Engineer: How does a nanobody grip a mostly helical site where exposed hydrocarbon lies beside acidic side chains? The target is a DUF6171 family protein from Bacillaceae.

Target sequence: MTCRTCQQKKSFTVEEAAALVADQLALEPVLAEEETVSARLAICSACPSLTADHTCAHCGCFVVFRASLPDKRCPYPDGDRWQRL

Starting nanobody: QVQLVESGGGLVQAGGSLRLSCAASGRIDSNDLMGWFRQAPGKEREFVAAIFRKKDSTYYADSVKGRFTISRDNAKNTVYLQMNSLKPEDTAVYYCAALDLRRTLRGPFLTFYWGQGTQVTVSS

Co-folded model of the target and the binder:
Amino acid sequence: MTCRTCQQKKSFTVEEAAALVADQLALEPVLAEEETVSARLAICSACPSLTADHTCAHCGCFVVFRASLPDKRCPYPDGDRWQRL
Amino acid sequence: QVQLVESGGGLVQAGGSLRLSCAASGRIDSNDLMGWFRQAPGKEREFVAAIFRKKDSTYYADSVKGRFTISRDNAKNTVYLQMNSLKPEDTAVYYCAALDLRRTLRGPFLTFYWGQGTQVTVSS
Repeated sequence: MTCRTCQQKKSFTVEEAAALVADQLALEPVLAEEETVSARLAICSACPSLTADHTCAHCGCFVVFRASLPDKRCPYPDGDRWQRL
Repeated sequence: QVQLVESGGGLVQAGGSLRLSCAASGRIDSNDLMGWFRQAPGKEREFVAAIFRKKDSTYYADSVKGRFTISRDNAKNTVYLQMNSLKPEDTAVYYCAALDLRRTLRGPFLTFYWGQGTQVTVSS
């Protein structure tokens, strides 16, 4: 499943980004458990590829959105950093 | 707002042990993840260990598994990091952190609180 925010190159205001993430998450039939999301986001918070806009430099997704998707992996080139939990 | 205060850092010989503490004050959601990160000079900040306030679920970086143990005392709003079998490569500033998951899930940005850090130096 592709990240829909990854296809947009324009920067967003905080309010626009929040609305976009909320709208996209509302369309997902299944979300990851809160423990899983929290552990994934802890990894992302220290990742060198986390941008100032809180997106991952490798996929362009807001990390809050991607971490919430149960079937997604971390896109880090040297290996899935979430798997090391 | 959450305030985090680390303590317990210091100088220790390789093979030794230290116990870090992180006291949290302010509003902390019951679902929040608390944990430890570290940053050595010239290196990027890296994840060390984390624990949930509500559950005994724990997570460790591969480099510390079997040597470090994270625990909590919810009555004191405190998490601990017991560091055993310390190696010179464990030398770093250790930061306590807390994730406000509820606020994070409502926006696009991580709401992550950081302590000021405590130095751990492991000599050979």

Analyst: It must cover the nonpolar surface while leaving the charges water or polar partners. Every structure and outcome here is computed, and none is measured. Numbering runs sequentially along each chain, not by an antibody scheme. Each trial starts from the best design so far, the baseline.

Engineer: Should I expect Y59F+F109M to leave binding intact, or change it?

Analyst: Change it, for the worse, the predictions say. In the baseline, CDR2's Tyr59 rests on target Ala39, and CDR3's Phe109 on target Val14, Asp53 and His54. The variant has no reliable pose, so neither change can be singled out.

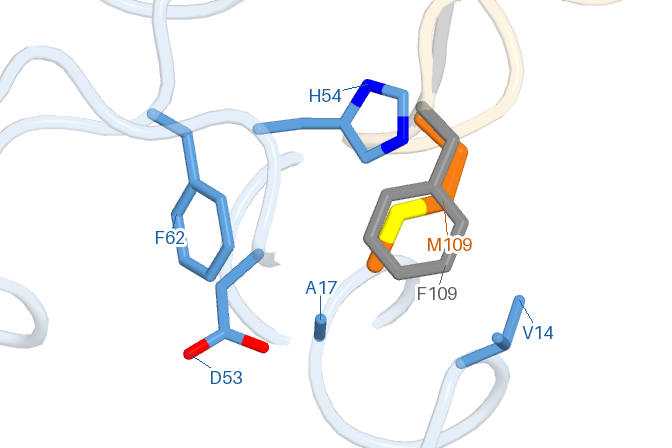
F109M near target Val14, Asp53 and His54, with the old side chain gray, the new one orange and target residues blue. The close-ups each come from a single predicted structure, whose polar contacts are dashed; the text follows the consensus of the predictions, so the two can differ.

Engineer: Which better describes T104F: a stronger binder than the baseline, or a weaker one?

Analyst: A weaker one, as modelled. Thr104 in CDR3 only grazes target Leu41 and Val64. A phenyl ring may be too bulky there, though its placement is uncertain.

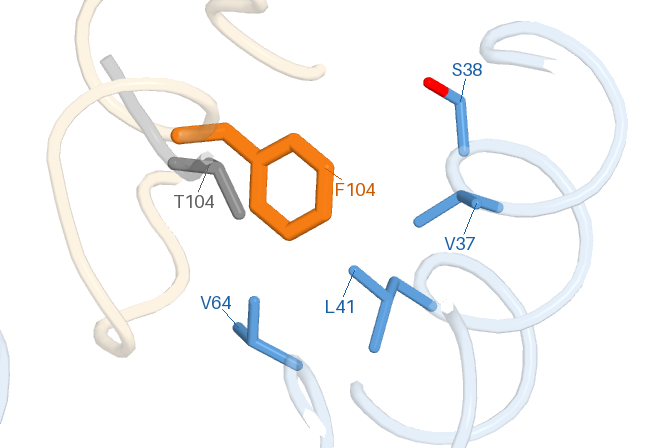
T104F beside target Val37, Ser38, Leu41 and Val64.

Engineer: Could F52H+L99Q give a tighter hold?

Analyst: No, a looser hold is predicted. CDR2's Phe52 lies against target Glu35 and Ser38, and CDR3's Leu99 meets the same serine. More polar replacements may cost more to bury, but no dependable structure confirms that.

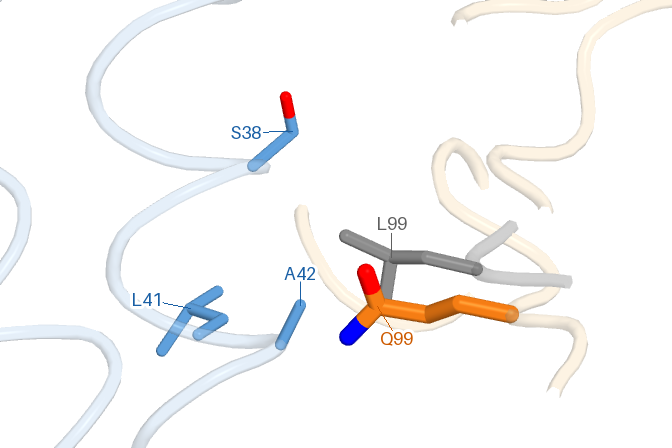
L99Q beside target Ser38, Leu41 and Ala42.

Engineer: How does P108A+L110E compare with the baseline in affinity?

Analyst: Its predicted affinity falls short. In CDR3, Pro108 covers target Ala17, Ala18 and Phe62. Its neighbour Leu110 nestles among target Leu41, Ser45, His54 and Val63, with a backbone hydrogen bond to His54. The new contacts are unresolved; lost packing or a buried charge could be responsible.

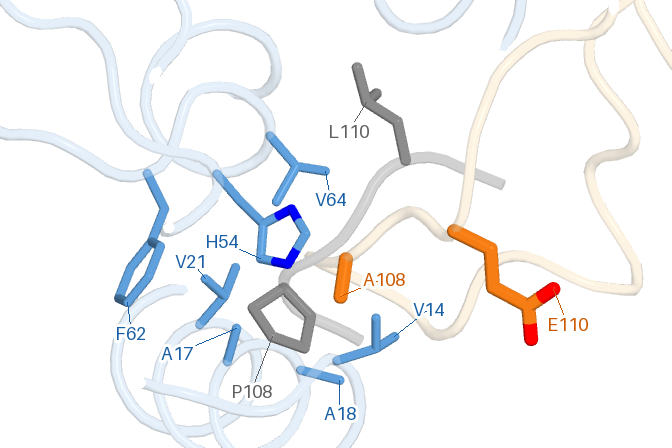
P108A+L110E with target Ala17, Ala18, His54 and Phe62.

Engineer: Does K55F+L105G improve affinity?

Analyst: No, computed affinity drops. CDR2's Lys55 forms a salt bridge with target Glu35, which phenylalanine cannot do. CDR3's Leu105 brushes target Glu34, Val37, Val64 and Ser68, and glycine might slacken that loop. With the pose uncertain, both explanations are inferences.

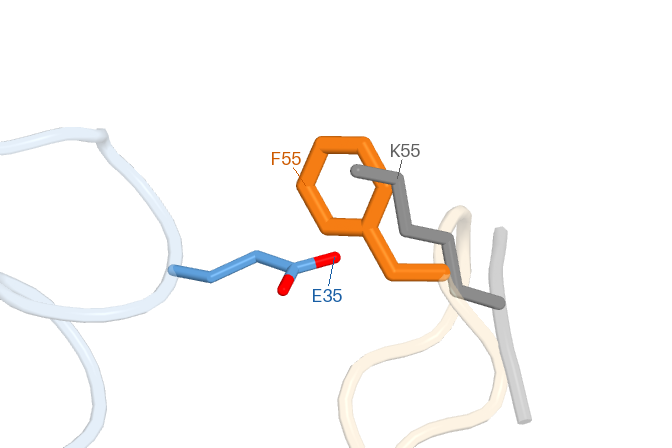
K55F laid onto the earlier pose, beside target Glu35.

Engineer: What's the binding outcome of K55H+P108Y?

Analyst: A predicted reduction. Mostly neutral histidine is a poor salt-bridge partner for target Glu35, and tyrosine may crowd proline's seat on target Ala17, Ala18 and Phe62. Neither can be placed reliably.

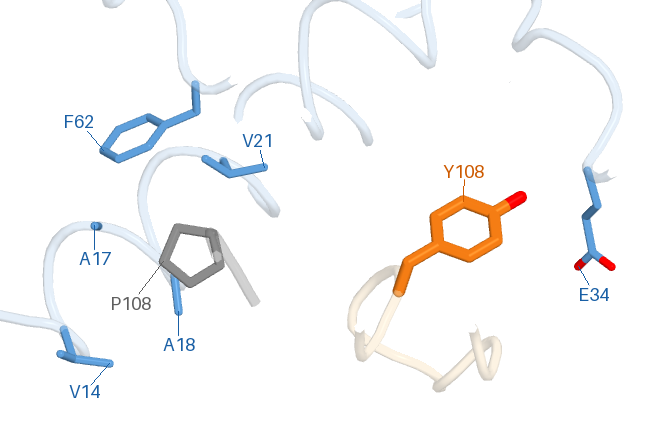
P108Y laid onto the earlier pose, near target Ala17, Ala18, Val21 and Phe62.

Engineer: Should I expect F112R to leave binding intact?

Analyst: Expect a change for the worse. CDR3's Phe112 lies on target Ala42 and Ser45. Those small, neutral residues probably offer arginine's charge little compensation for burial, although the variant's contacts are unknown.

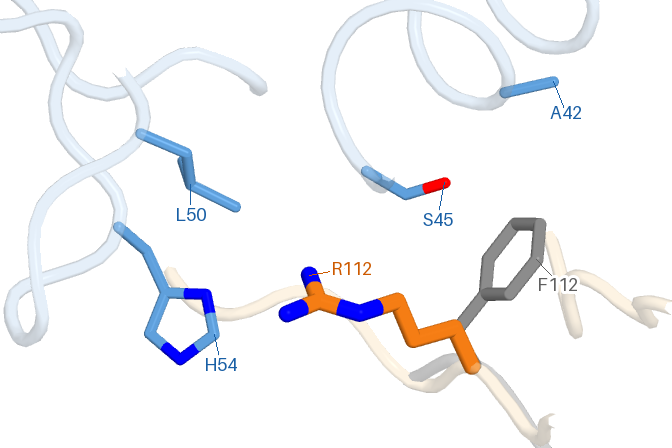
F112R near target Ala42, Ser45, Leu50 and His54.

Engineer: Is T104I+P108L a stronger binder or a weaker one?

Analyst: A weaker one, by prediction. Both changes add hydrocarbon to CDR3, where threonine skims target Leu41 and Val64 and proline covers target Ala17, Ala18 and Phe62. No clear pose emerges, but shape may matter as much as greasiness. The starting design remains the baseline.

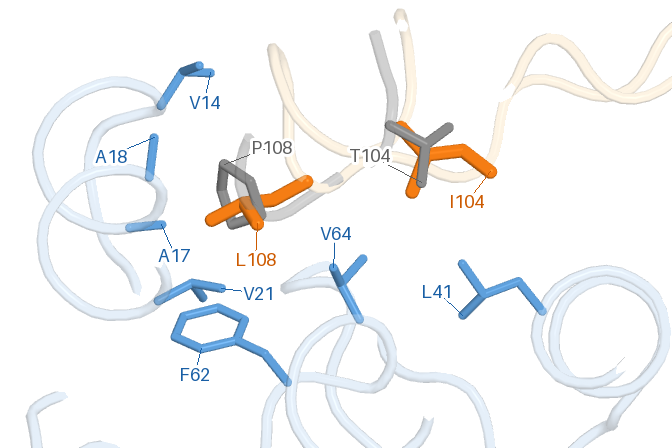
T104I+P108L with target Ala18, Leu41, Phe62 and Val64.

Engineer: Could F52M tighten the hold?

Analyst: Yes, a far tighter hold is predicted, and this becomes the baseline. Where phenylalanine meets target Glu35 and Ser38, methionine meets Ser38 and Ala39. Binder Leu33 moves from target Ser38 to Ala42. In the framework, Phe47 gains target Ser45 and Ala46, while Phe37 loses target Ala42 and Ala46. A flexible chain may settle against this helix more easily than a rigid ring.

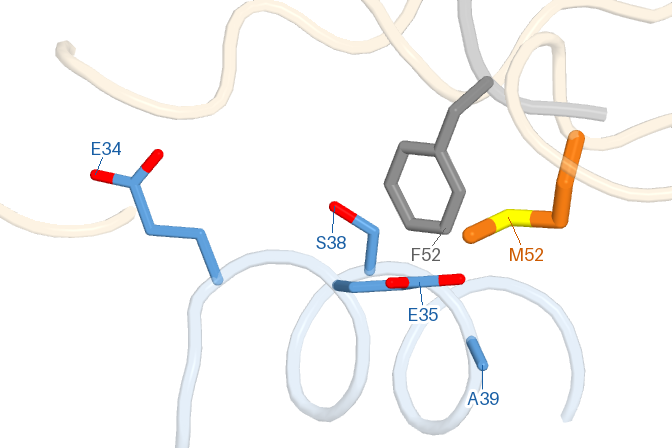
F52M beside target Glu34, Glu35, Ser38 and Ala39.

Engineer: How does R106E+P108V compare with the baseline?

Analyst: It falls far short in predicted affinity. CDR3's Arg106 has only glancing contact with target Ala18, part of the patch under binder Pro108. Reversing a charge near an acidic target could hurt, but without a trustworthy pose the contacts cannot explain the loss.

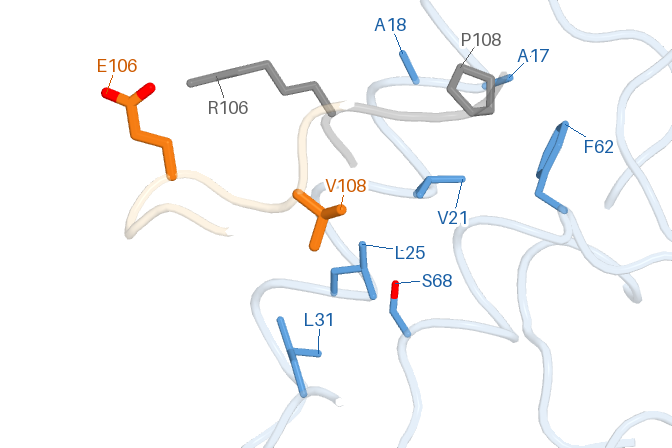
R106E+P108V laid onto the earlier pose, with target Ala18, Val21, Leu25 and Phe62.

Engineer: Does G107S+P108V improve affinity?

Analyst: Yes, modelled affinity improves, and both changes carry forward. Binder Val108 keeps proline's partners and adds target Val21 and Val64, plausibly filling the nonpolar patch better. Binder Ser107 skims target Val14 and Ala18, where glycine skims Ala18, Val21 and Val64. Framework contacts also shift. Valine is evidently acceptable beside serine, so the previous loss may reflect R106E or the absence of G107S.

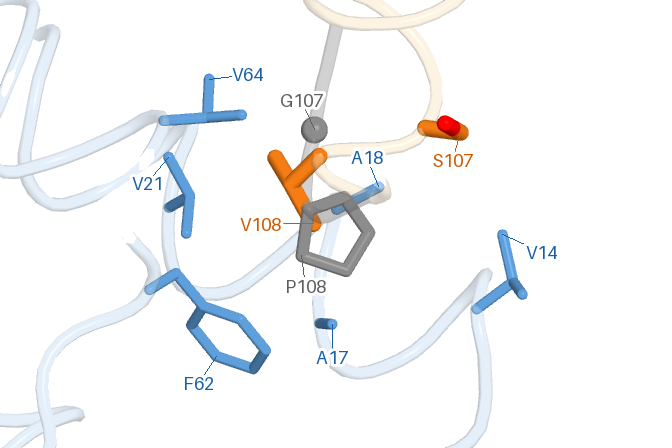
G107S+P108V with target Val14, Ala18, Val21, Phe62 and Val64.

Engineer: What's the binding outcome of L110V?

Analyst: A large predicted reduction. Binder Leu110 reaches target Leu41, Ser45 and Val63 while its backbone bonds to target His54. Shorter, beta-branched valine may underfill that hollow or disturb the bond; its own position is unresolved.

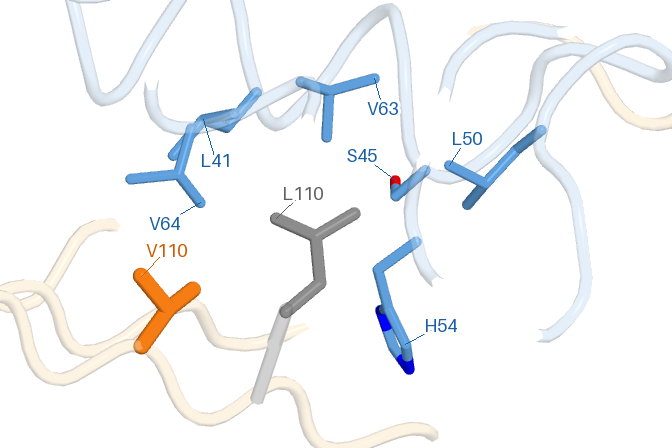
L110V laid onto the earlier pose, among target Leu41, Ser45, His54 and Val63.

Engineer: Should I expect S57P to leave binding intact, or change it?

Analyst: Leave it intact, as modelled, and the baseline stays. Serine and proline at this CDR2 position both just graze target Glu35, so there seems little to lose.

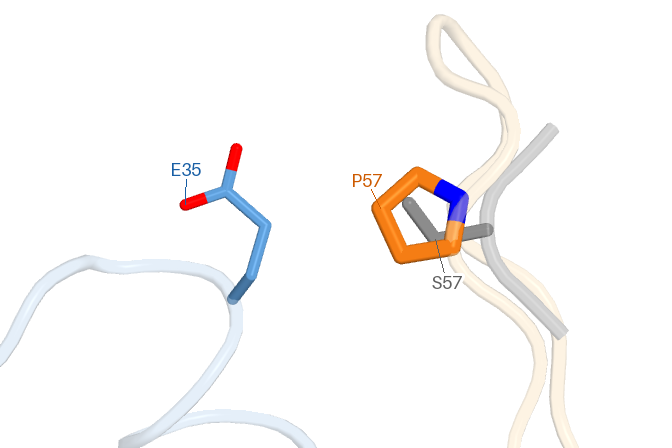
S57P beside target Glu35.

Engineer: Is M52P+S107R stronger or weaker than the baseline?

Analyst: Far weaker, by prediction. Binder Met52 now rests on target Glu35 and Ser38, and proline could distort its backbone. Arginine may be too large where serine skims target Val14 and Ala18. No settled pose separates these possibilities.

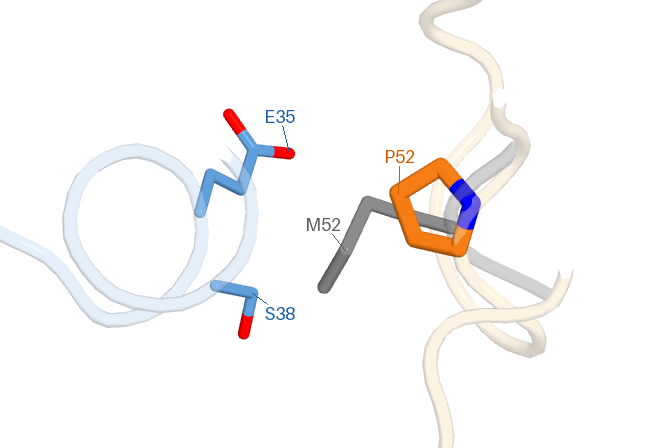
M52P laid onto the earlier pose, beside target Glu35 and Ser38.

Engineer: Could M52L give a tighter hold?

Analyst: No, the predicted hold stays similar, and methionine is retained. Leucine keeps target Glu35 but loses Ser38, suggesting that an aliphatic chain of this size suffices without sulfur.

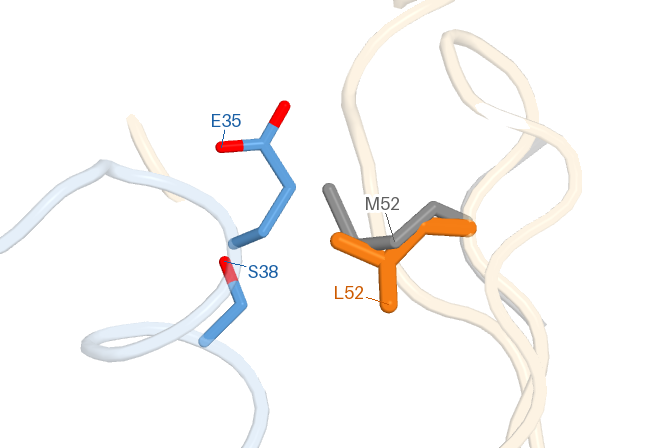
M52L beside target Glu35 and Ser38.

Engineer: How does F109R compare in affinity?

Analyst: It is predicted to fall far short of the baseline. Binder Phe109 lies against target Val14 and His54, whereas arginine finds no lasting partner. The nanobody shifts, gaining some contacts and losing others, which suggests that the ring helps anchor CDR3.

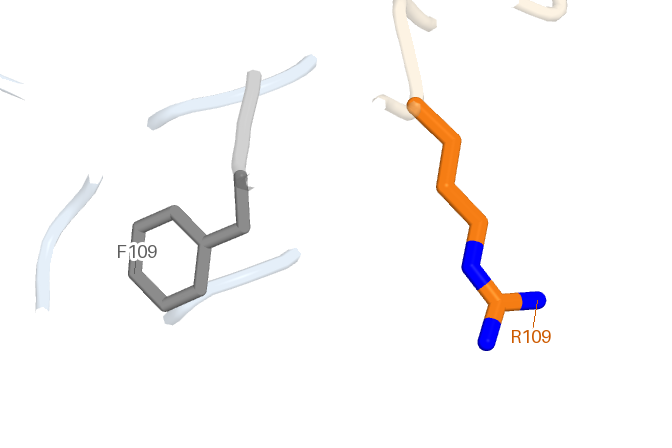
F109R with the old binder laid onto the new pose, and no target residue near enough to draw.

Engineer: Does D32N+S57T improve affinity?

Analyst: Yes, predicted affinity improves greatly, and both changes are kept. CDR1's Asp32 has no stable contact, but asparagine hydrogen-bonds to target Glu34, perhaps also relieving repulsion between acids. Threonine's extra methyl may explain why it sits against target Glu35, which serine only brushes. Elsewhere, binder Glu44 gains a salt bridge to target Arg84, and binder Leu101 trades target Glu34 for Leu41 and Val64. Neither change can take sole credit.

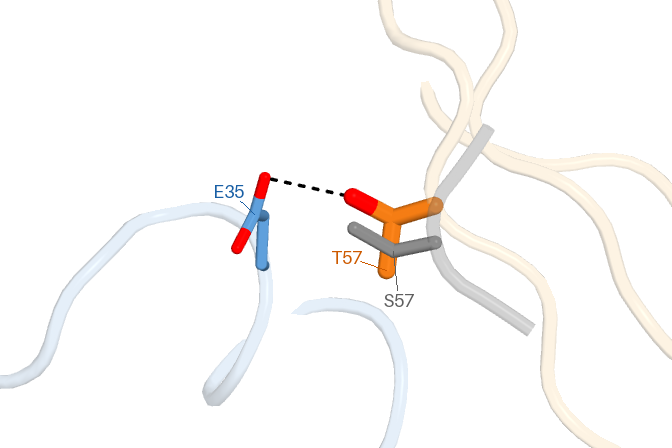
S57T beside target Glu35.

Engineer: Which design is best overall?

Analyst: The one carrying D32N+F52M+S57T+G107S+P108V. Its interface is confidently modelled, and it is predicted to bind far better than the start.

Final sequence: QVQLVESGGGLVQAGGSLRLSCAASGRIDSNNLMGWFRQAPGKEREFVAAIMRKKDTTYYADSVKGRFTISRDNAKNTVYLQMNSLKPEDTAVYYCAALDLRRTLRSVFLTFYWGQGTQVTVSS

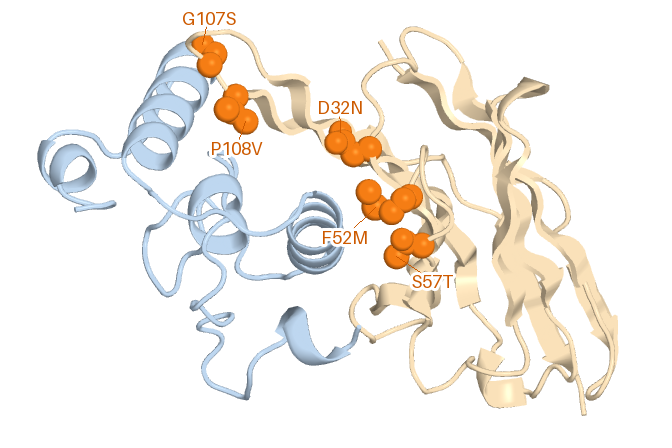
The final complex, target pale blue and binder pale orange, with side chains that differ from the start as orange spheres.

Engineer: What does this target want from a binder?

Analyst: The predictions favor closely fitted nonpolar side chains in CDR3. In the final complex, its Val108 meets target Val21 and Ala22, and Phe109 covers target Val14 and Ala18. Binder Leu110 sits against target Leu41, His54 and Val64, and binder Phe112 against target Ser45, Leu50 and His54.

Around target Glu34 and Glu35, they favor methionine or leucine at binder position 52, neutral Asn32 together with Thr57, and probably the Lys55 salt bridge, though that lysine changes only in paired trials.

They disfavor arginine at binder positions 109 and 112, phenylalanine at 104, and shortening Leu110 to valine. Nonpolar character alone appears insufficient: the side chain also needs the reach and shape to fit.